A minibinder against an HTH araC/xylS-type domain-containing protein

A methionine on a helix of the target, surrounded by hydrophobic side chains from the binder, was the most distinctive residue of this site. The target was an HTH araC/xylS-type domain-containing protein from Pseudomonadota, possibly a single domain of it. All structures and changes in binding were computed, not measured.

Target sequence: MIRFINCFRRRADVSPEEFRRHWSDPQFAALVERIVKATGAKRSTRNLSLQLPDINERLMQERGQEEPFDAVLEYWWDNARDLMAALGSPEGEKLLAEMRRLQESFVDFPRSRAFFTEAN

Starting binder, 91 residues: SDAEELALMLLLVLARRAERDPRAVRLARRIMARYFGEAPDVIDAEDLIRAARALAKRFQRRFGRSFGPRFLERISRSFDDLLGLRRRRRR

In silico complex, binder last:
């Protein structure tokens, strides 16, 4: 099982409220579901960070942590072969390009993090 | 392993890019050495494409598919879009 984990930070010119509107837009959720179907992902998750200003302030001050991510998107595939087939399919390409365009309006890519994990 | 299969995918993508991006050759040599035990005399994009195709041929039975140019082009673009990497095409 391979997971793709994408932790987003909002653009500097996007308020937290604007970010949350984009994230909660039904068109965003529908695009994720189309990506899951077209790529054969077993699961996807979309989570906004909770607005916990007292805890976040304490983490930043006491742990020296950077500002929390604004949201996390995950896709799960069974293996690298399925991921490769997904990335090489015409529909997968189309939908991932559409998702990238959607994200460009509210995501700060250089301050975001993306990585793969493997199941134990 | 999934790590080795992902490394092969990355190697195939880098082979597609090598004529336009010489940094791709250096990274591909590191991937071949790290994940496949290869120490190839790869000095340019043509060498890399040949080595990558040989590795892909050895693994095609495990993947059950052909790695044609259009399929690899889609992987390259989709990988960039999935990861949010710098733009390589117009919007």
């Amino acid at each position: 099982m391979i997971r793709f984990i994408n932790c987003f930070r909002r653009r500097a010119d996007v308020s937290p409220e604007e970010f949350r509107r984009h994230w909660s837009d039904p068109q965003f959720a529908a695009l994720v579901e189309r990506i899951v179907k077209a790529t054969g992902a077993k699961r996807s998750t979309r989570n906004l960070s909770l607005q916990l200003p007292d805890i976040n302030e304490r983490l930043m001050q006491e742990r020296g942590q950077e500002e929390p991510f604004d949201a996390v998107l995950e896709y799960w595939w069974d293996n690298a072969r399925d991921l490769m087939a997904a990335l090489g399919s015409p529909e997968g390409e189309k939908l991932l390009a559409e998702m990238r365009r959607l994200q460009e309006s509210f995501v700060d890519f250089p301050r975001s993090r993306a990585f793969f994990t493997e199941a134990n | 392993s999934d790590a080795e299969e992902l490394a092969l995918m990355l190697l195939l993508v880098l082979a597609r890019r090598a004529e336009r991006d010489p940094r791709a050759v250096r990274l591909a040599r590191r991937i071949m050495a790290r994940y496949f035990g290869e120490a190839p005399d790869v000095i340019d994009a043509e060498d890399l494409i040949r080595a990558a195709r040989a590795l892909a041929k050895r693994f095609q039975r495990r993947f059950g598919r052909s790695f044609g140019p259009r399929f690899l082009e889609r992987i390259s673009r989709s990988f960039d879009d999935l990861l949010g990497l710098r733009r390589r095409r117009r919007r």

In the starting model, that methionine, Met84, and nearby target Leu87 both met binder Met9 of helix 1 and Ile75 of helix 4. Helix 4 ran on past target Gly88, Glu93 and Arg100 and reached Phe4 and Tyr75 on the target's strands. This binder was the first lead, and each design was made from the current lead and compared with it.

1. R74I/D81E/R87N ranked far worse. In the lead, binder Arg74 hydrogen-bonded to the backbone of target Gly88, while binder Asp81 and Arg87 formed salt bridges with target Arg100 and Glu104, respectively. An isoleucine side chain cannot donate a hydrogen bond and asparagine carries no charge, so polar anchors may have been lost. No reliable complex emerged to confirm this.

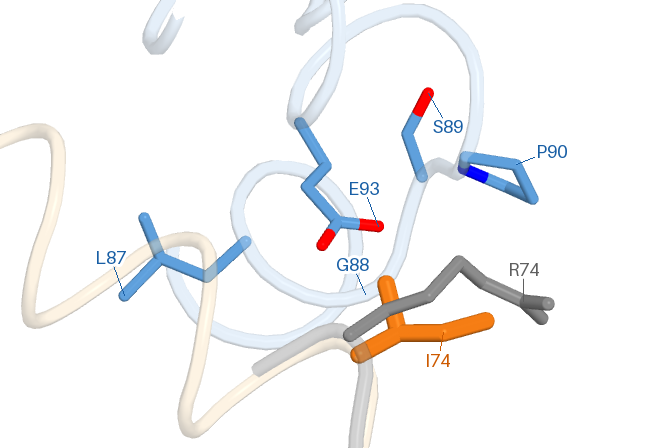
R74I beside target Gly88, Pro90 and Glu93, with the old side chain gray, the new one orange and target residues blue. Dashes in these pictures mark polar contacts in a single prediction; the discussion ignores those that don't recur across predictions.

2. E5F/S78D/L85I was expected to reduce affinity greatly. Binder Ser78, on helix 4, had rested against target Leu87 and hydrogen-bonded to its backbone, whereas binder Glu5 was peripheral and Leu85 bonded through its own main chain. A carboxylate forced against a leucine was thus a plausible culprit, although the variant could not be placed with confidence.

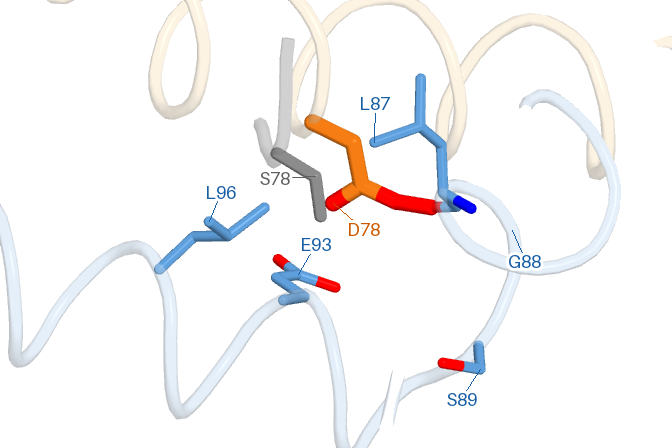
S78D with target Leu87, Glu93 and Leu96.

3. R74H/S78W/D80W underperformed badly in silico. All three replacements lay on helix 4, and no dependable binding mode remained. Histidine probably lacked the reach of binder Arg74 toward target Gly88, and tryptophan was likely too bulky for the space beside target Leu87. Binder Asp80 had only grazed target Arg100.

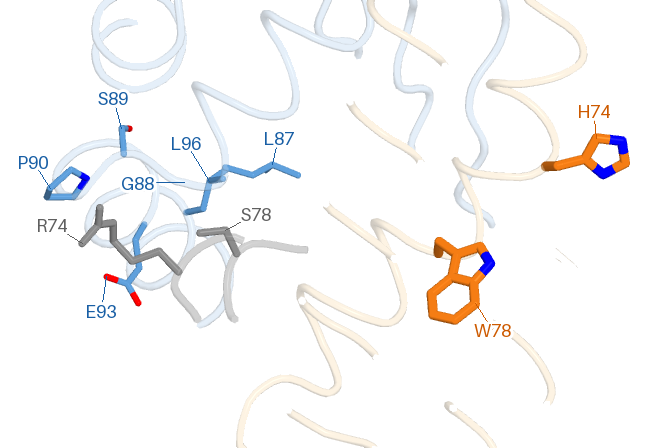
S78W and R74H laid onto the lead's pose, near target Leu87, Gly88 and Glu93.

4. F79Y/D81E/L82K was predicted to be severely damaging. Binder Phe79 had lain against target Leu87, and binder Leu82 against target Phe4 and Tyr75. Adding a hydroxyl and a positive charge to this nonpolar face of helix 4 presumably made it costly to bury. Glu81 kept its predecessor's charge at greater length, with an effect that the uncertain model left open.

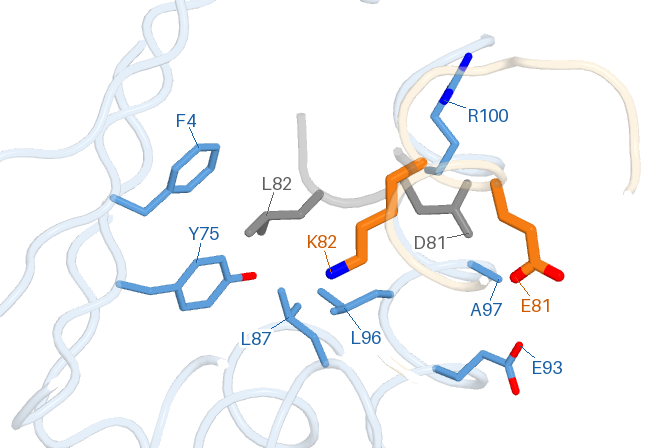
L82K and D81E superimposed on the lead's pose, with target Phe4, Tyr75 and Arg100.

5. R74K/S78V/R86Y was expected to be a much weaker binder. Its position on the target was unresolved. Lysine kept the charge of binder Arg74 but not its flat guanidinium group, while valine replaced the Ser78 hydroxyl with a branched side chain less suited to a helix. Either seemed a likelier cause than the loss of Arg86, a binder loop residue at the rim.

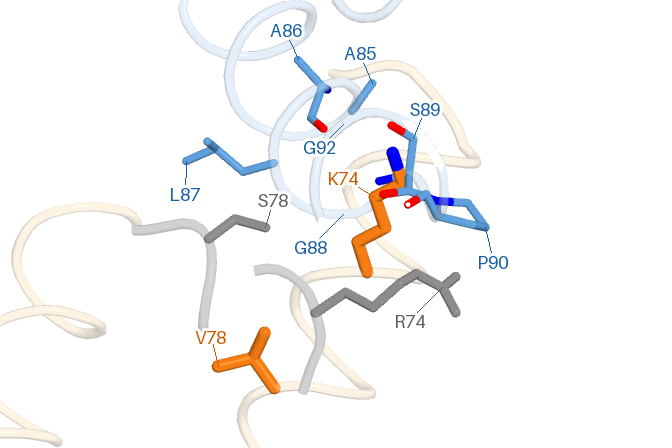
R74K and S78V laid onto the lead's pose, beside target Leu87, Gly88 and Pro90.

6. L6F/S78V/R91E ranked far below the current lead. Binder Leu6, on helix 1, had fitted against target Ile2 and Ala80, where a phenyl ring may have been too large; binder Arg91 had no lasting partner. This was another design with Val78 that gave no trustworthy complex, which cast suspicion on the valine without isolating it.

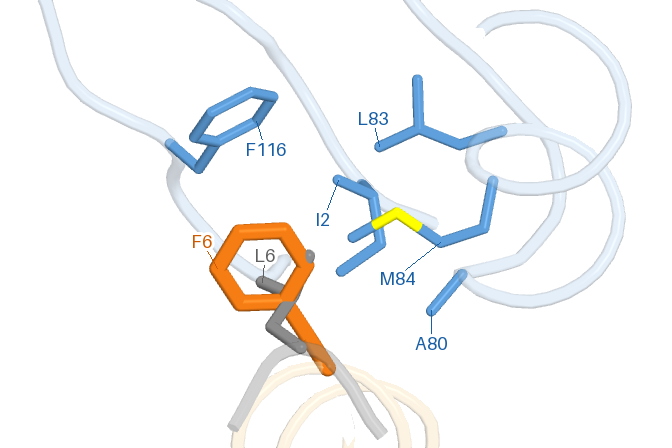
L6F among target Ile2, Ala80, Leu83, Met84 and Phe116.

7. R62Y/L83M/R89Q was predicted to be tolerated, ranking about level with the lead. Binder Tyr62, on helix 3, settled against target Arg81, and binder Met83 kept the contact with target Phe4 while extending to Ala114 and Phe116. Gln89 stayed free. These gains were perhaps offset, as binder Phe71 left target Met84 and binder Asp81 lost its salt bridge to target Arg100. The replacements were not kept.

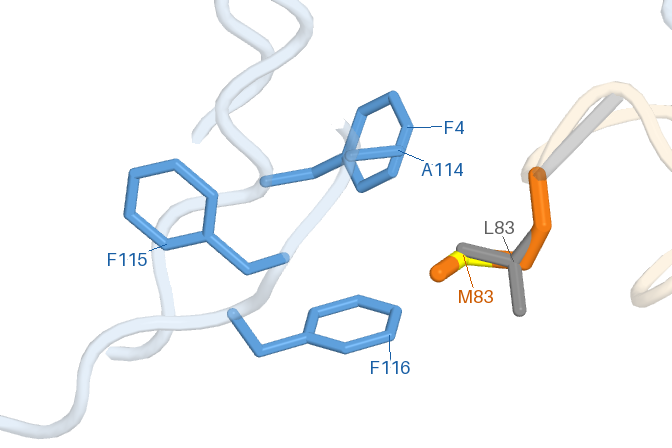
L83M with target Phe4, Ala114 and Phe116.

8. For E5K/R65S/R74K, a large loss of affinity was predicted. Binder Glu5 and Arg65 had made only glancing contacts, so the removal of Arg74 was again suspect. However, reversing the charge at position 5 could also have repelled target Arg81, and the model was too uncertain to distinguish these explanations.

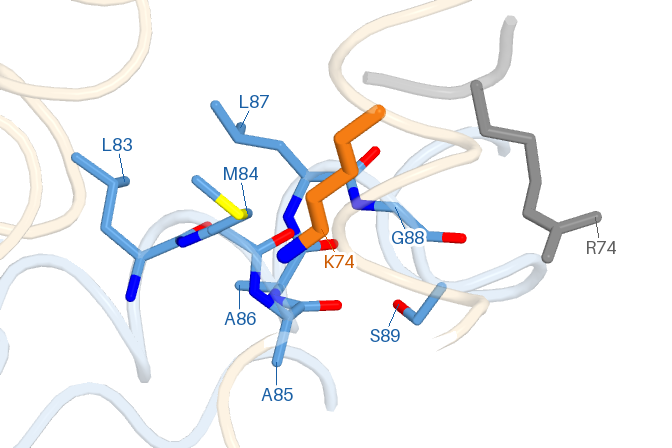
R74K superimposed on the lead's pose, along target residues Leu83 to Ser89.

9. I75R/R91I underperformed by a wide margin in silico. Binder Ile75 had sat in the middle of the hydrophobic interface, on target Met84 and Leu87, whereas position 91 ended the binder's tail. The cost of burying an arginine was the simplest explanation, though no credible arrangement was found.

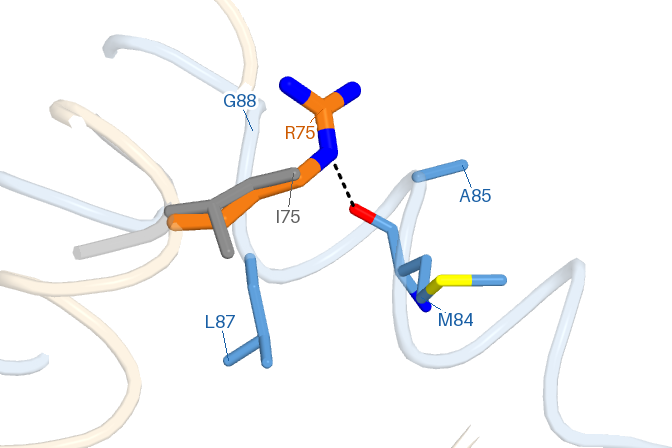
I75R facing target Met84, Ala85, Leu87 and Gly88.

10. E5Q/F71V/G84R was predicted to be highly damaging. The ring of binder Phe71, on helix 4, had covered target Met84, Ala85 and Gly88, a span probably beyond valine. The new binder Arg84 may also have brought positive charge too near target Arg100. Without a reliable complex, both remained inferences.

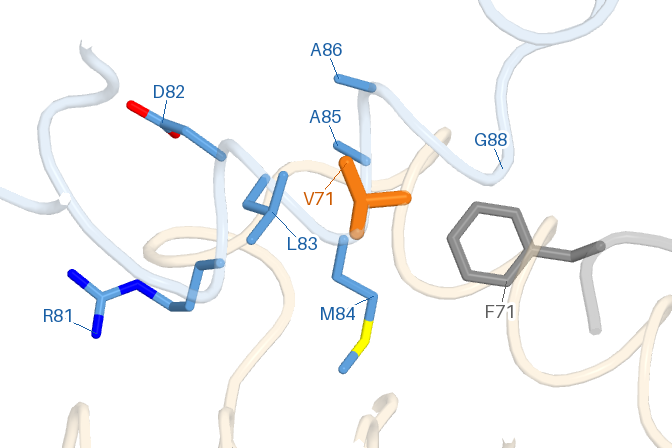
F71V laid onto the lead's pose, with target Met84, Ala85 and Gly88.

11. L10R/F79M/D81N was expected to enhance affinity and became the current lead. Flexible binder Met79 retained target Leu87 and also reached Phe116. Binder Asn81 gave up the salt bridge but still lay against target Leu96, Ala97 and Arg100, so that ion pair was evidently dispensable here. Position 10 had no persistent target contact before or after. Elsewhere, binder Asp2 and Leu6 gained packing while Met9, Phe63 and Phe71 lost some. No single replacement could be credited.

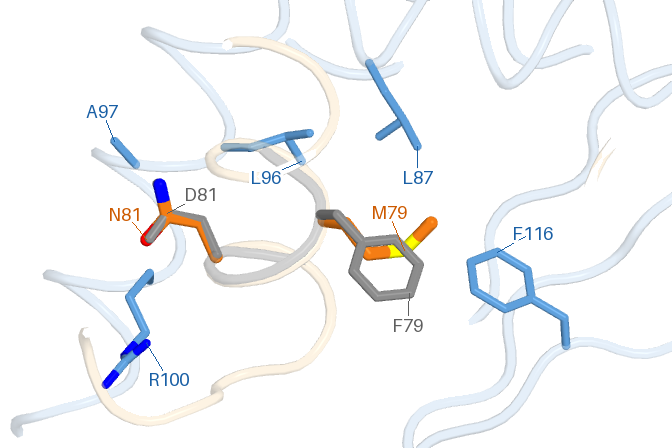
D81N and F79M with target Leu87, Leu96, Ala97, Arg100 and Phe116.

12. M79F/N81D/G84A ranked far worse than the new lead. It restored two starting residues, removing the methionine that had reached target Phe116, and yielded no convincing complex. This was consistent with a benefit from binder Met79 or Asn81. Yet the starting binder had accommodated both older residues, so alanine may also have hindered a loop conformation that binder Gly84 allowed.

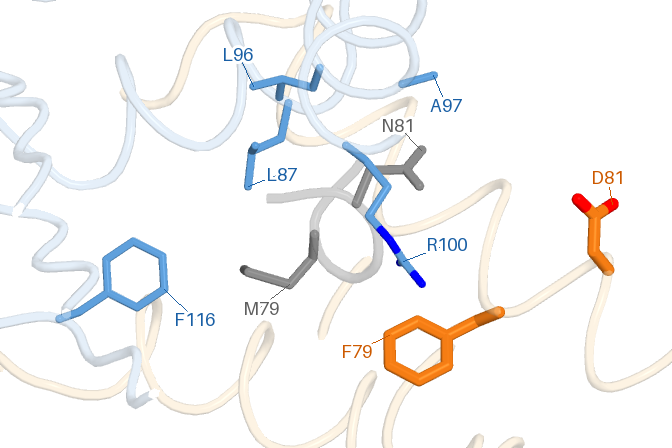
N81D and M79F superimposed on the lead's pose, near target Leu87, Arg100 and Phe116.

13. R65T/F67Y/S78A was expected to be a far weaker binder. Binder Ala78 lost the hydrogen bond to target Leu87 but packed against both that residue and Glu93. In the binder loop, Thr65 stayed marginal and Tyr67 still met target Met84, while on helix 1 Leu6 parted from target Leu83. The added tyrosine hydroxyl may have been unfavorable, but these modest shifts did not explain so large a drop.

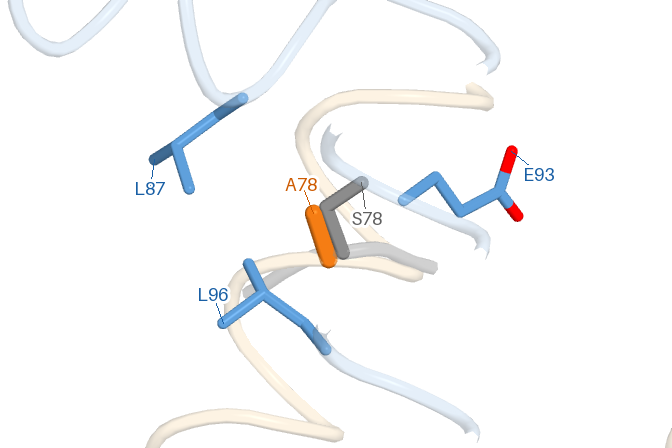
S78A beside target Leu87, Glu93 and Leu96.

14. With D2F/R74V/N81M, predicted affinity fell sharply. In the lead, binder Asp2 hydrogen-bonded to the backbone of target Ala80, and binder Arg74 combined its bond to target Gly88 with a salt bridge to Glu93. Nonpolar side chains could supply none of these, which may explain why no definite binding mode appeared. The contribution of binder Met81 was unknown.

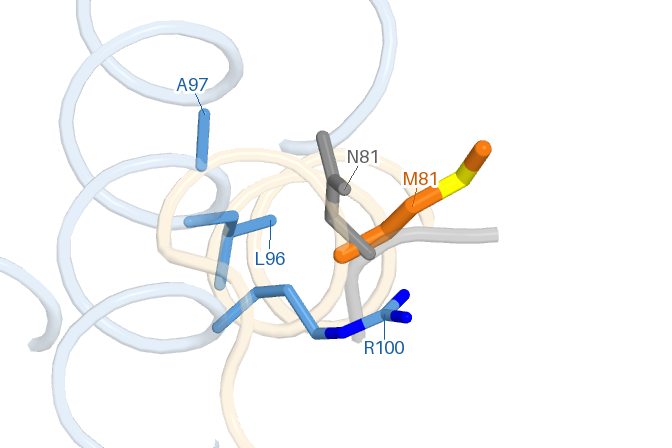
N81M laid onto the lead's pose, with target Leu96, Ala97 and Arg100.

15. R65Y/R74Y/L83M underperformed in silico. Binder Tyr74 still covered target Gly88, Pro90 and Glu93, but without arginine's hydrogen bond and salt bridge. Binder Tyr65 gained packing against target Arg81, and binder Met83 against target Ala114, while binder Leu6 left target Ile2. The added surface apparently did not compensate for the losses.

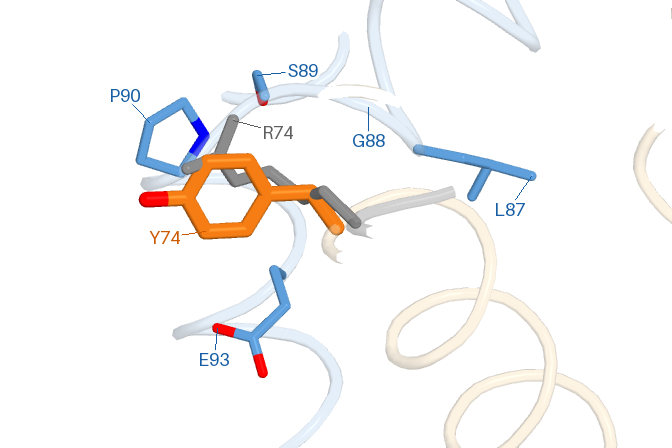
R74Y against target Gly88, Pro90 and Glu93.

16. I49K/D80S was predicted to be advantageous and was carried forward as the current lead. Binder position 49, on helix 3, had no stable target contact, and Ser80, like the aspartate before it, only brushed target Arg100. Helix 1 changed partners: Glu5 gained target Met84, Met9 gained target Leu83, and Leu6 exchanged target Ile2 and Leu83 for Phe116. Direct contacts of the replaced residues did not explain the gain, which may have been indirect.

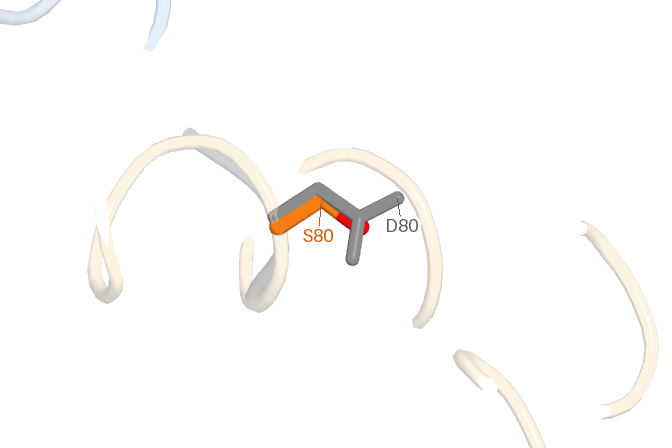
D80S, with no target residue near enough to be drawn.

17. S78A/R86P/R88L outperformed the current lead in silico and replaced it. Binder Ala78 again lost the hydrogen bond while packing against target Leu87 and Glu93. Nearby, binder Ile75 gained target Gly88, and binder Leu82 took over target Leu96 from Asn81. Pro86 and Leu88 made little or no contact, though proline may have stiffened the binder's tail. Since S78A also appeared in design 13, the opposite outcomes presumably reflected the accompanying replacements or the changed lead.

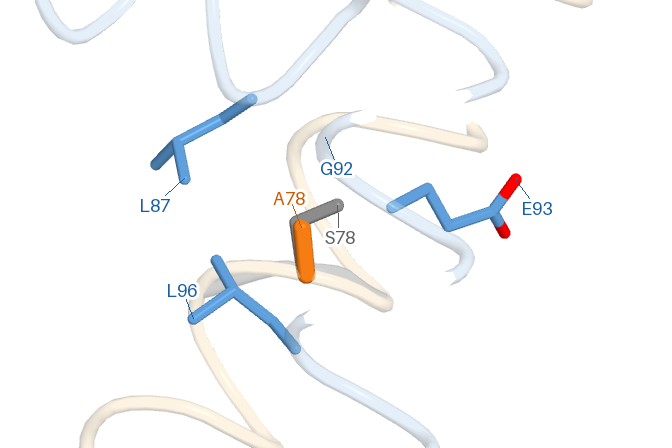
S78A with target Leu87, Gly92, Glu93 and Leu96.

Design 17 was the best overall. It carried L10R/I49K/S78A/F79M/D80S/D81N/R86P/R88L, ranked far better than the starting binder and had a confidently predicted interface.

Final sequence: SDAEELALMRLLVLARRAERDPRAVRLARRIMARYFGEAPDVIDAEDLKRAARALAKRFQRRFGRSFGPRFLERISRAMSNLLGLPRLRRR

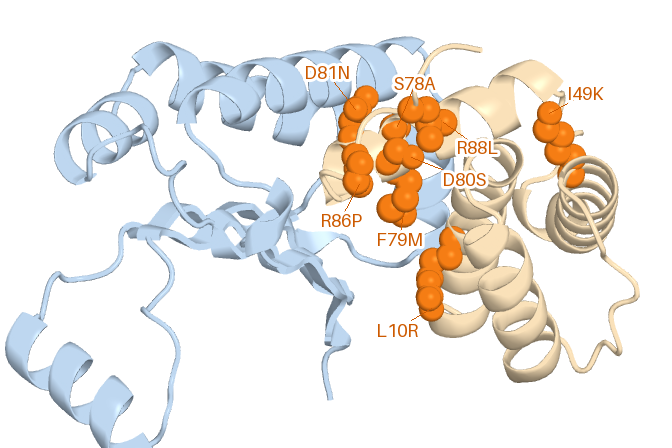
The final complex, with the target pale blue, the binder pale orange and side chains that differ from the start as orange spheres.

The predictions favored a binder that covered target Met84, Leu87 and Gly88 with nonpolar side chains, here Met9, Phe63, Phe67, Phe71 and Ile75. Binder Leu6 and Met79 extended that surface to target Phe116, and binder Leu82 to target Phe4, Tyr75 and Leu96. Around it, binder Asp2 and Arg74 hydrogen-bonded to the target backbone, and binder Arg77 and Arg87 paired with target Glu93 and Glu104. The better designs had a small residue, serine or alanine, at binder position 78, and methionine at 79 together with asparagine at 81.

The predictions disfavored designs with a charge at binder position 75 or 82, a small side chain at 71, or anything larger than serine at 78. Every design that replaced Arg74, even with lysine, ranked worse. Because replacements always came in groups, these preferences were patterns across designs rather than isolated effects.